Researcher: The target is a DUF985 domain-containing protein from Actinomycetes.

Target sequence: MDTTTTTRQIIDTLKLEPLAICNGFFRETWRDSHSTMIYWLLPADHFSGLHAATYPEIFTYHSGAPLEMTLLDDDGKPTRHVLGPDLESGQQPHLVVPAGVWQAAHTLGEYTLSSVIVAPPFTPEMVTVADPDTLGQQYPDYAENIRALTALGRLP

Starting minibinder: MEEKLDKLFEKVRKELGADNSEATSIFLEFLDDVAELKQNGLSDKIEDFMKEFKEYVKELKEEKEKQ

Predicted starting complex, target first:
């Protein structure tokens, strides 16, 4: 699905730019010596591929469809968590991805708009993109999952 | 195995749409099931399971076309 009219309107209004590596669209709205914050929009035709950050990332839902976050547990097994507003369905309006945890994400609809807070302030060196061969050898029971989660991140 | 799963992934995207978030979720759940087969010593069943999944994707495409 192409980016919708509503999605384009949000991108234009918030002046979001394409986000390299993690995909989607973003704009940093806050930075000081203690923290950074961005808007992050992930549309249906994007997938945030498997990566890990040196420090925790705090995600807060704003609008659109819920976001499914896939986190690898200590054995490399995918676990699924839904960032969204429907508390009765078990969705969480905010989520923390702990430091060093492998994460991927996709929207459950046309787009998800969220904010991401990182403390200390984000730098690109904080992000490690999964190498599917290396990580798959570490977690052979989930090698196919890991390969798919990285491959999806390389598509559009 | 990797090549066969890559081809299955492309088939899912082609049949259900590359921007189909439900298709993405269904494919990821299918891969979880593949991992379960491996863990239970049932790796020899994976190809048959892939055939079943392909039939399921075809059914979803037919349901999508009814909408």
């Amino acid at each position: 699905m192409d980016t919708t009219t509503t999605t384009r309107q949000i991108i234009d209004t918030l002046k979001l730019e394409p986000l390299a590596i993690c995909n989607g669209f973003f704009r940093e709205t806050w930075r000081d010596s203690h923290s950074t914050m961005i808007y992050w929009l992930l549309p249906a035709d994007h997938f945030s591929g498997l990566h890990a950050a040196t420090y925790p990332e705090i995600f807060t839902y704003h609008s659109g469809a819920p976001l499914e976050m896939t986190l690898l547990d200590d054995d490399g097994k995918p676990t699924r968590h839904v960032l969204g507003p429907d508390l009765e369905s078990g969705q969480q309006p905010h989520l923390v991805v702990p430091a060093g945890v492998w994460q991927a994400a996709h929207t459950l609809g046309e787009y998800t708009l969220s904010s991401v807070i990182v403390a200390p302030p984000f730098t690109p060196e904080m992000v490690t993109v999964a190498d599917p061969d290396t990580l798959g050898q570490q977690y052979p029971d989930y090698a196919e999952n890991i390969r798919a989660l990285t491959a999806l991140g390389r598509l559009p | 195995m990797e090549e066969k799963l890559d081809k299955l992934f492309e088939k899912v995207r082609k049949e259900l749409g590359a921007d189909n978030s439900e298709a993405t979720s269904i494919f990821l759940e299918f891969l979880d099931d593949v991992a379960e087969l491996k863990q239970n010593g049932l790796s020899d069943k994976i190809e048959d399971f892939m055939k079943e999944f392909k039939e399921y994707v075809k059914e979803l495409k037919e349901e999508k076309e009814k909408q």

Modeller: All structures and binding effects here are computed predictions, not measurements.

Researcher: What does the first trial, D19K/E29D, do to the binder?

Modeller: It is expected to leave binding about the same. In the binder's loop, Asp19 lies against target Met1, Ala44 and Asp45 and hydrogen-bonds to the Asp2 backbone; lysine keeps only the Asp45 contact. In helix 2, Asp29 turns a glancing contact with target Arg80 into a salt bridge, but some contacts elsewhere fade. The starting design remains the running best.

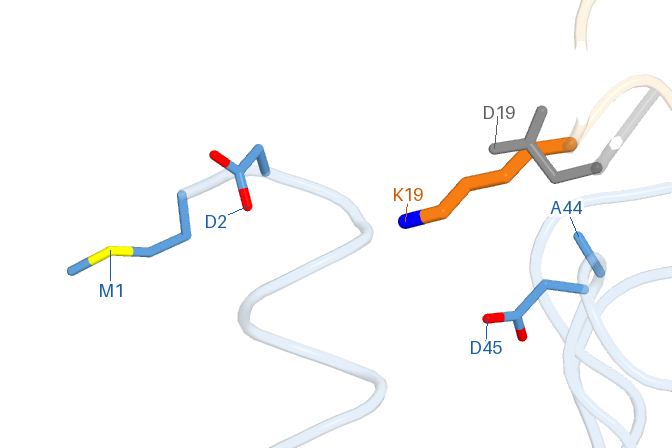
D19K near target Met1, Asp2, Ala44 and Asp45, with the old side chain gray, the new one orange and target residues blue. Dashes in these pictures mark polar contacts in a single prediction; the description keeps to bonds found in a majority of the models.

Researcher: And D19K/K54E?

Modeller: The calculation is indifferent, so neither is kept. Binder Lys19 has no lasting target contact here, nor does position 54 in helix 3 with either charge. The Asp19 contacts appear dispensable.

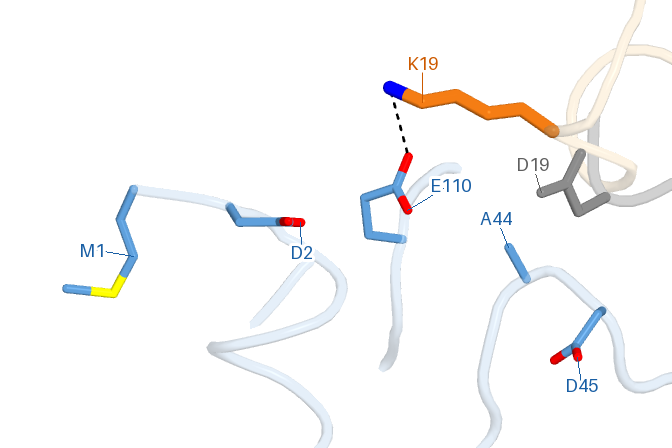
D19K with target Met1, Asp2, Ala44, Asp45 and Glu110.

Researcher: What about L28S/Q39I, both in helix 2?

Modeller: That pair is strongly disfavored by the calculation. Binder Leu28 normally rests against target Phe47 and Leu149, while Gln39 touches Asp141 and hydrogen-bonds to Tyr142. Serine offers little hydrophobic surface, and isoleucine's side chain cannot hydrogen-bond. Either could matter, but the variant has no reliable placement to inspect.

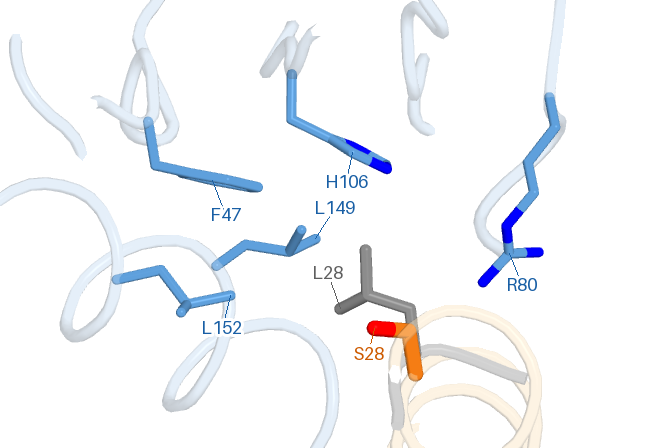
L28S laid onto the earlier design's pose, near target Phe47, Arg80 and Leu149.

Researcher: How does F9D/L28V/E29Q fare?

Modeller: It is expected to be a much weaker binder, and its docking is uncertain. Aspartate puts a charge where binder Phe9, in helix 1, meets target Leu152 and Leu155. Valine shortens the binder's reach toward Phe47 and Leu149, and Gln29 removes a negative charge near Arg80. I suspect lost hydrophobic contact, though the mutations cannot be separated.

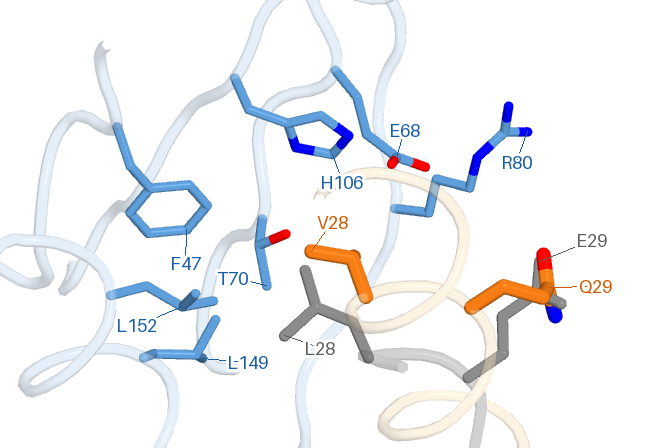
L28V/E29Q with target Phe47, Glu68, Arg80 and Leu149.

Researcher: What happens with E2T/F9S?

Modeller: The pair is predicted to destabilize the complex severely, leaving no dependable binding mode. Threonine cannot reproduce the salt bridge from binder Glu2 to target Arg147, and serine removes the ring covering the target's two leucines. Both are plausible causes.

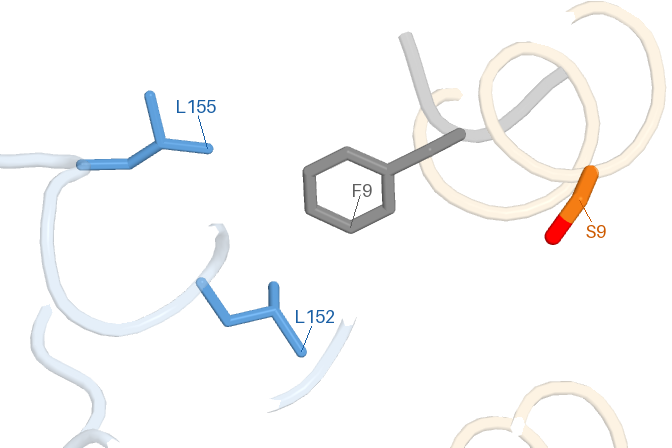
F9S laid onto the earlier design's pose, beside target Leu152 and Leu155.

Researcher: And D6E/D19K/M50I?

Modeller: The computed effect is neutral. Binder Asp6 forms a salt bridge with target Arg147, which the longer glutamate only grazes. Lys19 touches target Asp45, and binder position 50 makes no steady contact either way. That salt bridge seems inessential, and the starting design stays.

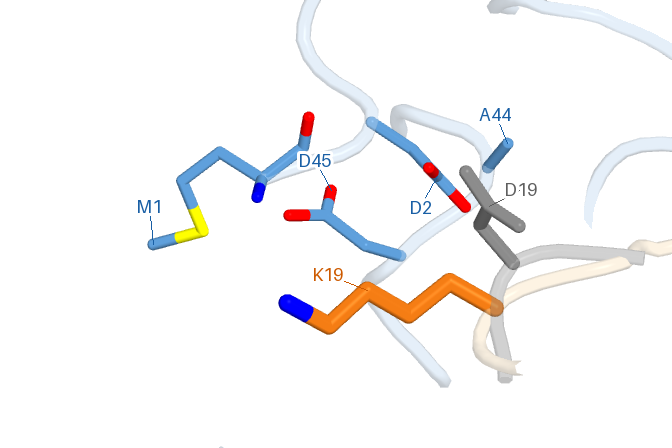
D19K beside target Met1, Asp2, Ala44 and Asp45.

Researcher: Does D19K/I26L make a difference?

Modeller: No real change is predicted. The binder again gives up its Asp19 contacts, and position 26, although in helix 2, engages the target as neither isoleucine nor leucine. Neither mutation carries forward.

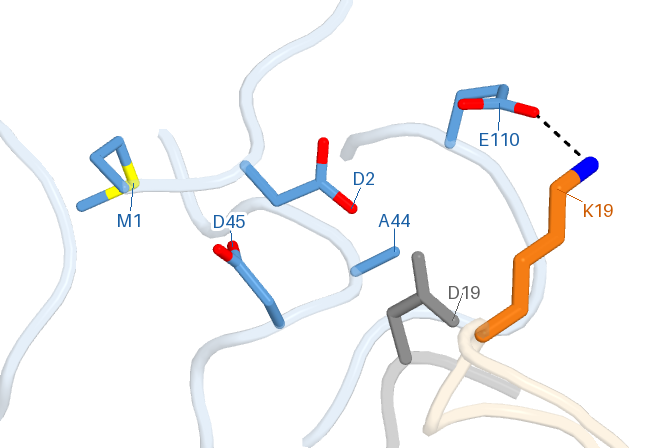
D19K and the target's Met1, Asp2, Ala44, Asp45 and Glu110.

Researcher: How about F9H/S21N/L28D?

Modeller: This is computed to be highly unfavorable, with no trustworthy arrangement of the complex. The binder's hydrophobic Phe9 and Leu28 become polar and charged, respectively, probably a poor match for the target's leucines and Phe47. Asparagine also replaces binder Ser21, which hydrogen-bonds to the backbone of target Leu108 and Gly109.

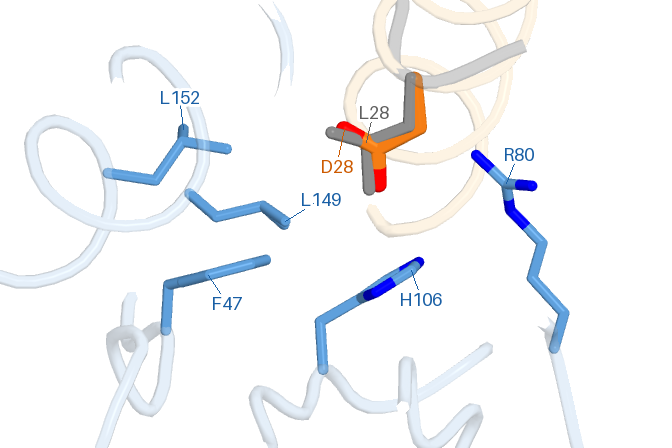
L28D laid onto the earlier design's pose, near target Phe47, Leu149 and Leu152.

Researcher: What does D19V/S21Q do?

Modeller: It is expected to hurt. Binder Val19 makes no stable contact, and Gln21 leans on target Leu108 and Gly109 without serine's hydrogen bonds. Binder Leu28 also loses touch with target Phe47. Since other trials tolerate losing the Asp19 contacts, bulk at 21 is the likelier problem.

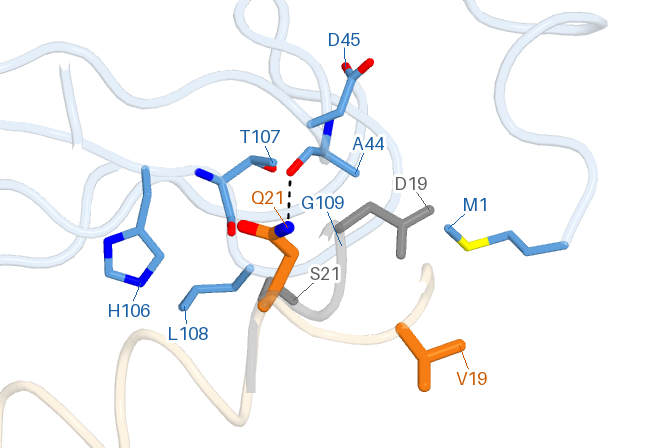
S21Q/D19V with target Ala44, Asp45, Leu108 and Gly109.

Researcher: And F9Y/D19K/L42E?

Modeller: The calculation neither favors nor disfavors it, so the running best stands. Binder Tyr9 preserves the contacts with target Leu152 and Leu155, suggesting that a large aromatic ring suits this spot. Lys19 finds a salt bridge with target Glu110, while binder position 42 stays out of the interface. A few contacts elsewhere lapse.

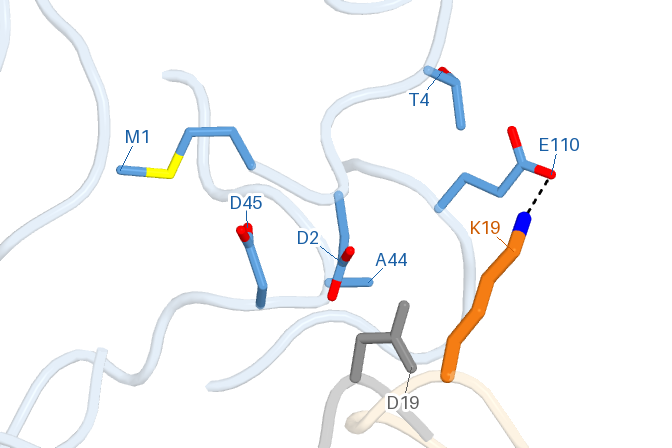
D19K near target Asp2, Asp45 and Glu110.

Researcher: What is the outcome for A18G/S21H/T24D?

Modeller: A weaker binder is expected. Binder Gly18 loses a faint contact with target Ala44, and His21 sits against Leu108 and Gly109 without the serine hydrogen bonds. Binder Thr24 touches target Phe47 and His106, whereas aspartate keeps only Phe47. Crowding at 21 or a charge against that ring could be responsible.

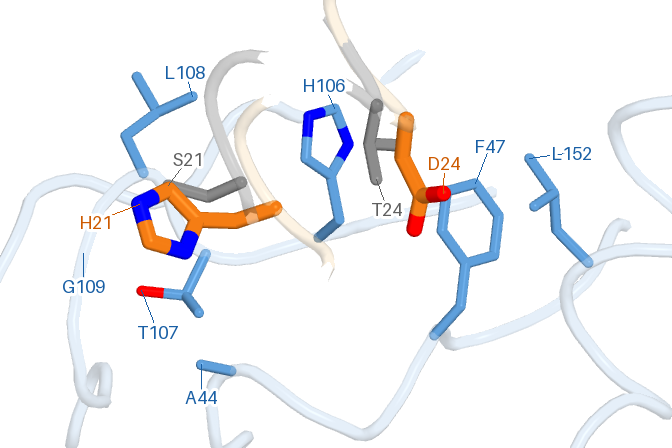
S21H/T24D with target Phe47, His106, Leu108 and Gly109.

Researcher: What about N20S/S21G?

Modeller: The pair is favored by the calculation and becomes the running best. Binder position 20 has no steady contact before or after. Gly21 gives up serine's bonds, but its backbone hydrogen-bonds to target His106, and binder Ser25 gains a bond to target Glu68. Removing the side chain may let helix 2 settle differently, although N20S could contribute. Binder Glu29 now sits near the like-charged Glu68.

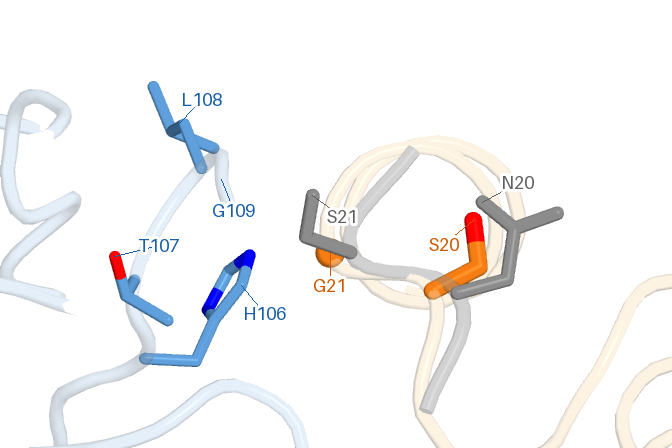
S21G/N20S beside target His106, Thr107, Leu108 and Gly109.

Researcher: On that design, how does A35F/Q39E do?

Modeller: It is predicted to destabilize the complex greatly, and no pose is convincing. Binder Ala35 fits against target Tyr142, where phenylalanine may be too large. Binder Gln39 hydrogen-bonds to Asp141 and Tyr142, and glutamate would bring a negative charge beside that aspartate.

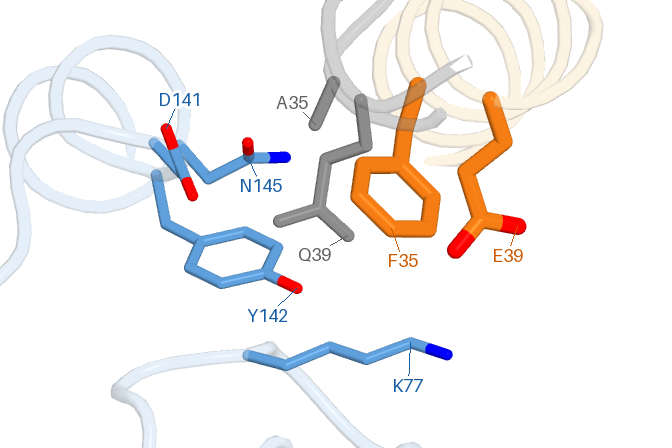
A35F/Q39E with target Lys77, Asp141, Tyr142 and Asn145.

Researcher: And L5Y/D19K/E29D?

Modeller: These are expected to help, and all carry forward into the running best. Binder Tyr5 lies against target Glu144, as leucine did. Lys19 keeps the contacts with target Ala44 and Asp45 and adds a salt bridge to Asp2. Asp29 trades the unfavorable proximity to Glu68 for a salt bridge with Arg80. The binder's Met1 also gains contact with target Arg147 and Ala148, while its Asp6 bridge disappears. D19K/E29D was neutral on the starting design, so the gain may reflect Tyr5 or the changed background.

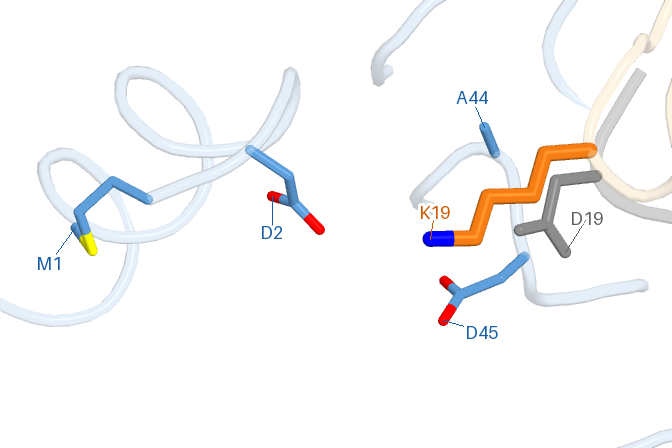
D19K with target Met1, Asp2, Ala44 and Asp45.

Researcher: What follows from K19R/G21I/F27M?

Modeller: The calculation strongly disfavors it. Binder Arg19 loses lysine's contacts, Met27 loses a marginal one with target Ala148, and Ile21 presses against Leu108 and Gly109 without glycine's bond to His106. Binder Phe9 also leaves target Leu152. Every variant with a residue larger than serine at 21 has fared worse, which suggests limited room, though each carried other mutations.

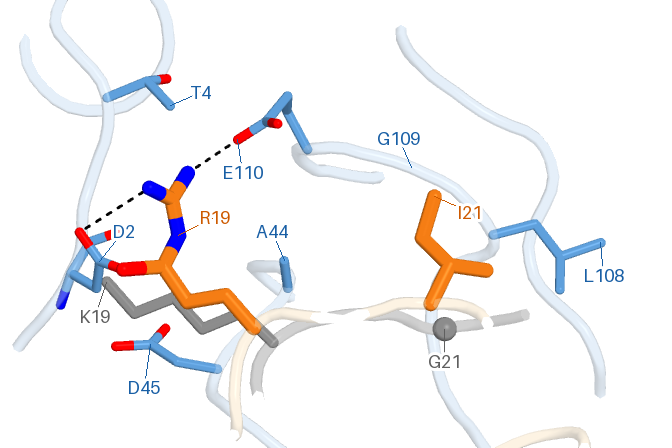
K19R/G21I near target Asp2, Asp45, Leu108 and Gly109.

Researcher: How does E10Q/Q39R compare?

Modeller: It is predicted to stabilize the complex, making it the new running best. Binder Arg39 replaces glutamine's hydrogen bonds with a salt bridge to target Asp141 and lies along Tyr142. Position 10 in helix 1 has no steady contact either way, so complementary charge at 39 is the likelier explanation.

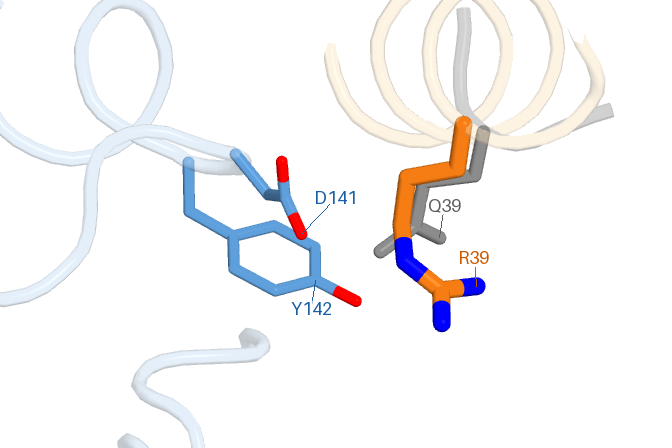
Q39R beside target Asp141 and Tyr142.

Researcher: And D32M/R39Q?

Modeller: That combination is computed to be unfavorable. Binder Asp32 has a salt bridge to target Arg80 and a hydrogen bond to Asn145; methionine instead rests on Lys77 and Pro78. Gln39 recovers its hydrogen bond to Tyr142 but loses the bridge to Asp141. This trial alone cannot apportion the loss.

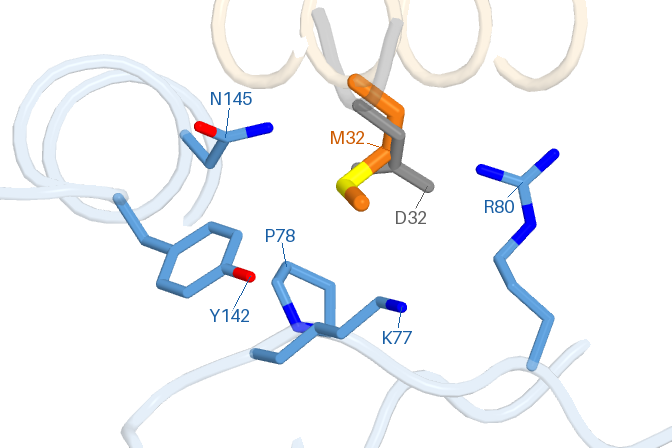
D32M with target Lys77, Pro78, Arg80, Tyr142 and Asn145.

Researcher: What about D6E/D32M?

Modeller: Binding is expected to stay about level, so the running best is unchanged. Binder Glu6 just brushes target Leu155, where Asp6 had no steady contact. Met32 again moves to Lys77 and Pro78, and binder Ser25 gains a backbone hydrogen bond with Arg80. Methionine therefore seems tolerated, pointing to R39Q as the main cost in the previous trial.

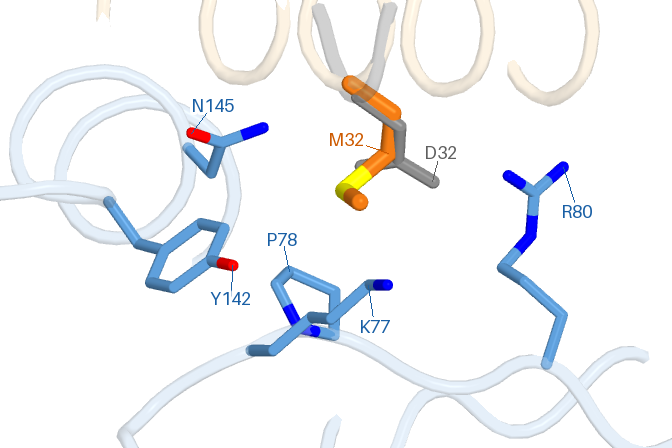
D32M near target Lys77, Pro78, Arg80 and Asn145.

Researcher: What does M1L/R13Y/L31I do?

Modeller: It is expected to hurt badly. Binder Leu1 loses methionine's contacts with target Arg147 and Ala148 and only skims Glu144. Tyr13 exchanges a faint contact with Leu155 for faint ones with Ala44 and Asp45. Ile31 touches Glu144, Asn145 and Ala148 but lacks Leu31's backbone hydrogen bond to Asn145. With other contacts both gained and lost, these changes do not clearly explain so large a drop.

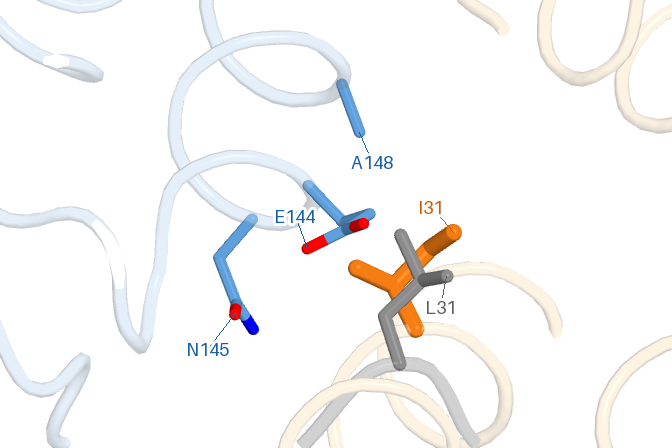
L31I with target Glu144, Asn145 and Ala148.

Researcher: Which design is best overall?

Modeller: The one from the E10Q/Q39R trial, carrying L5Y/E10Q/D19K/N20S/S21G/E29D/Q39R. It is expected to be a much stronger binder than the start, and its interface is predicted with confidence.

Final sequence: MEEKYDKLFQKVRKELGAKSGEATSIFLDFLDDVAELKRNGLSDKIEDFMKEFKEYVKELKEEKEKQ

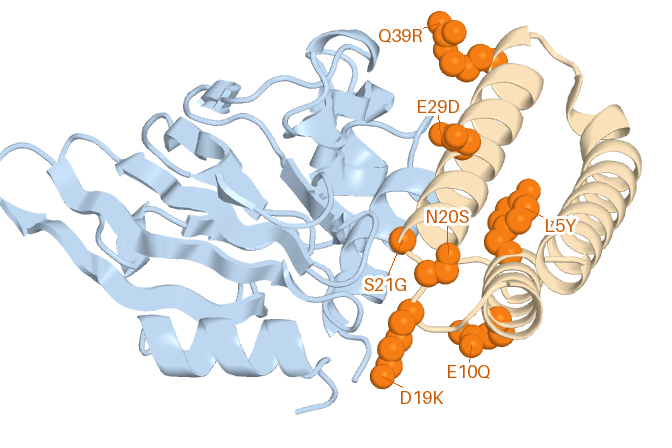
The final complex, with the target pale blue, the binder pale orange and side chains that differ from the start as orange spheres.

Researcher: What does this target want from a binder?

Modeller: The predictions favor a hydrophobic center: a large aromatic at binder position 9 against target Leu152, and leucine at 28 against Leu149. Along helix 2, they favor glycine at 21 near target His106, and arginine at 39 against Asp141 and Tyr142. The best design also keeps binder Thr24 and Ser25 by target His106, Leu31 by Asn145 and a small Ala35 by Tyr142, while its Met1 and Tyr5 meet the target helix bearing Glu144 and Arg147.

Other charges look more negotiable. Binder Asp29 and Asp32 pair with target Arg80, and Lys19 with Asp2, but alternatives at these positions appear tolerated.

The predictions argue against small or strongly polar replacements at binder positions 9 and 28, bulk at 21 or 35, and negative charge at 24 or 39. Because every trial combines mutations, these preferences remain inferences.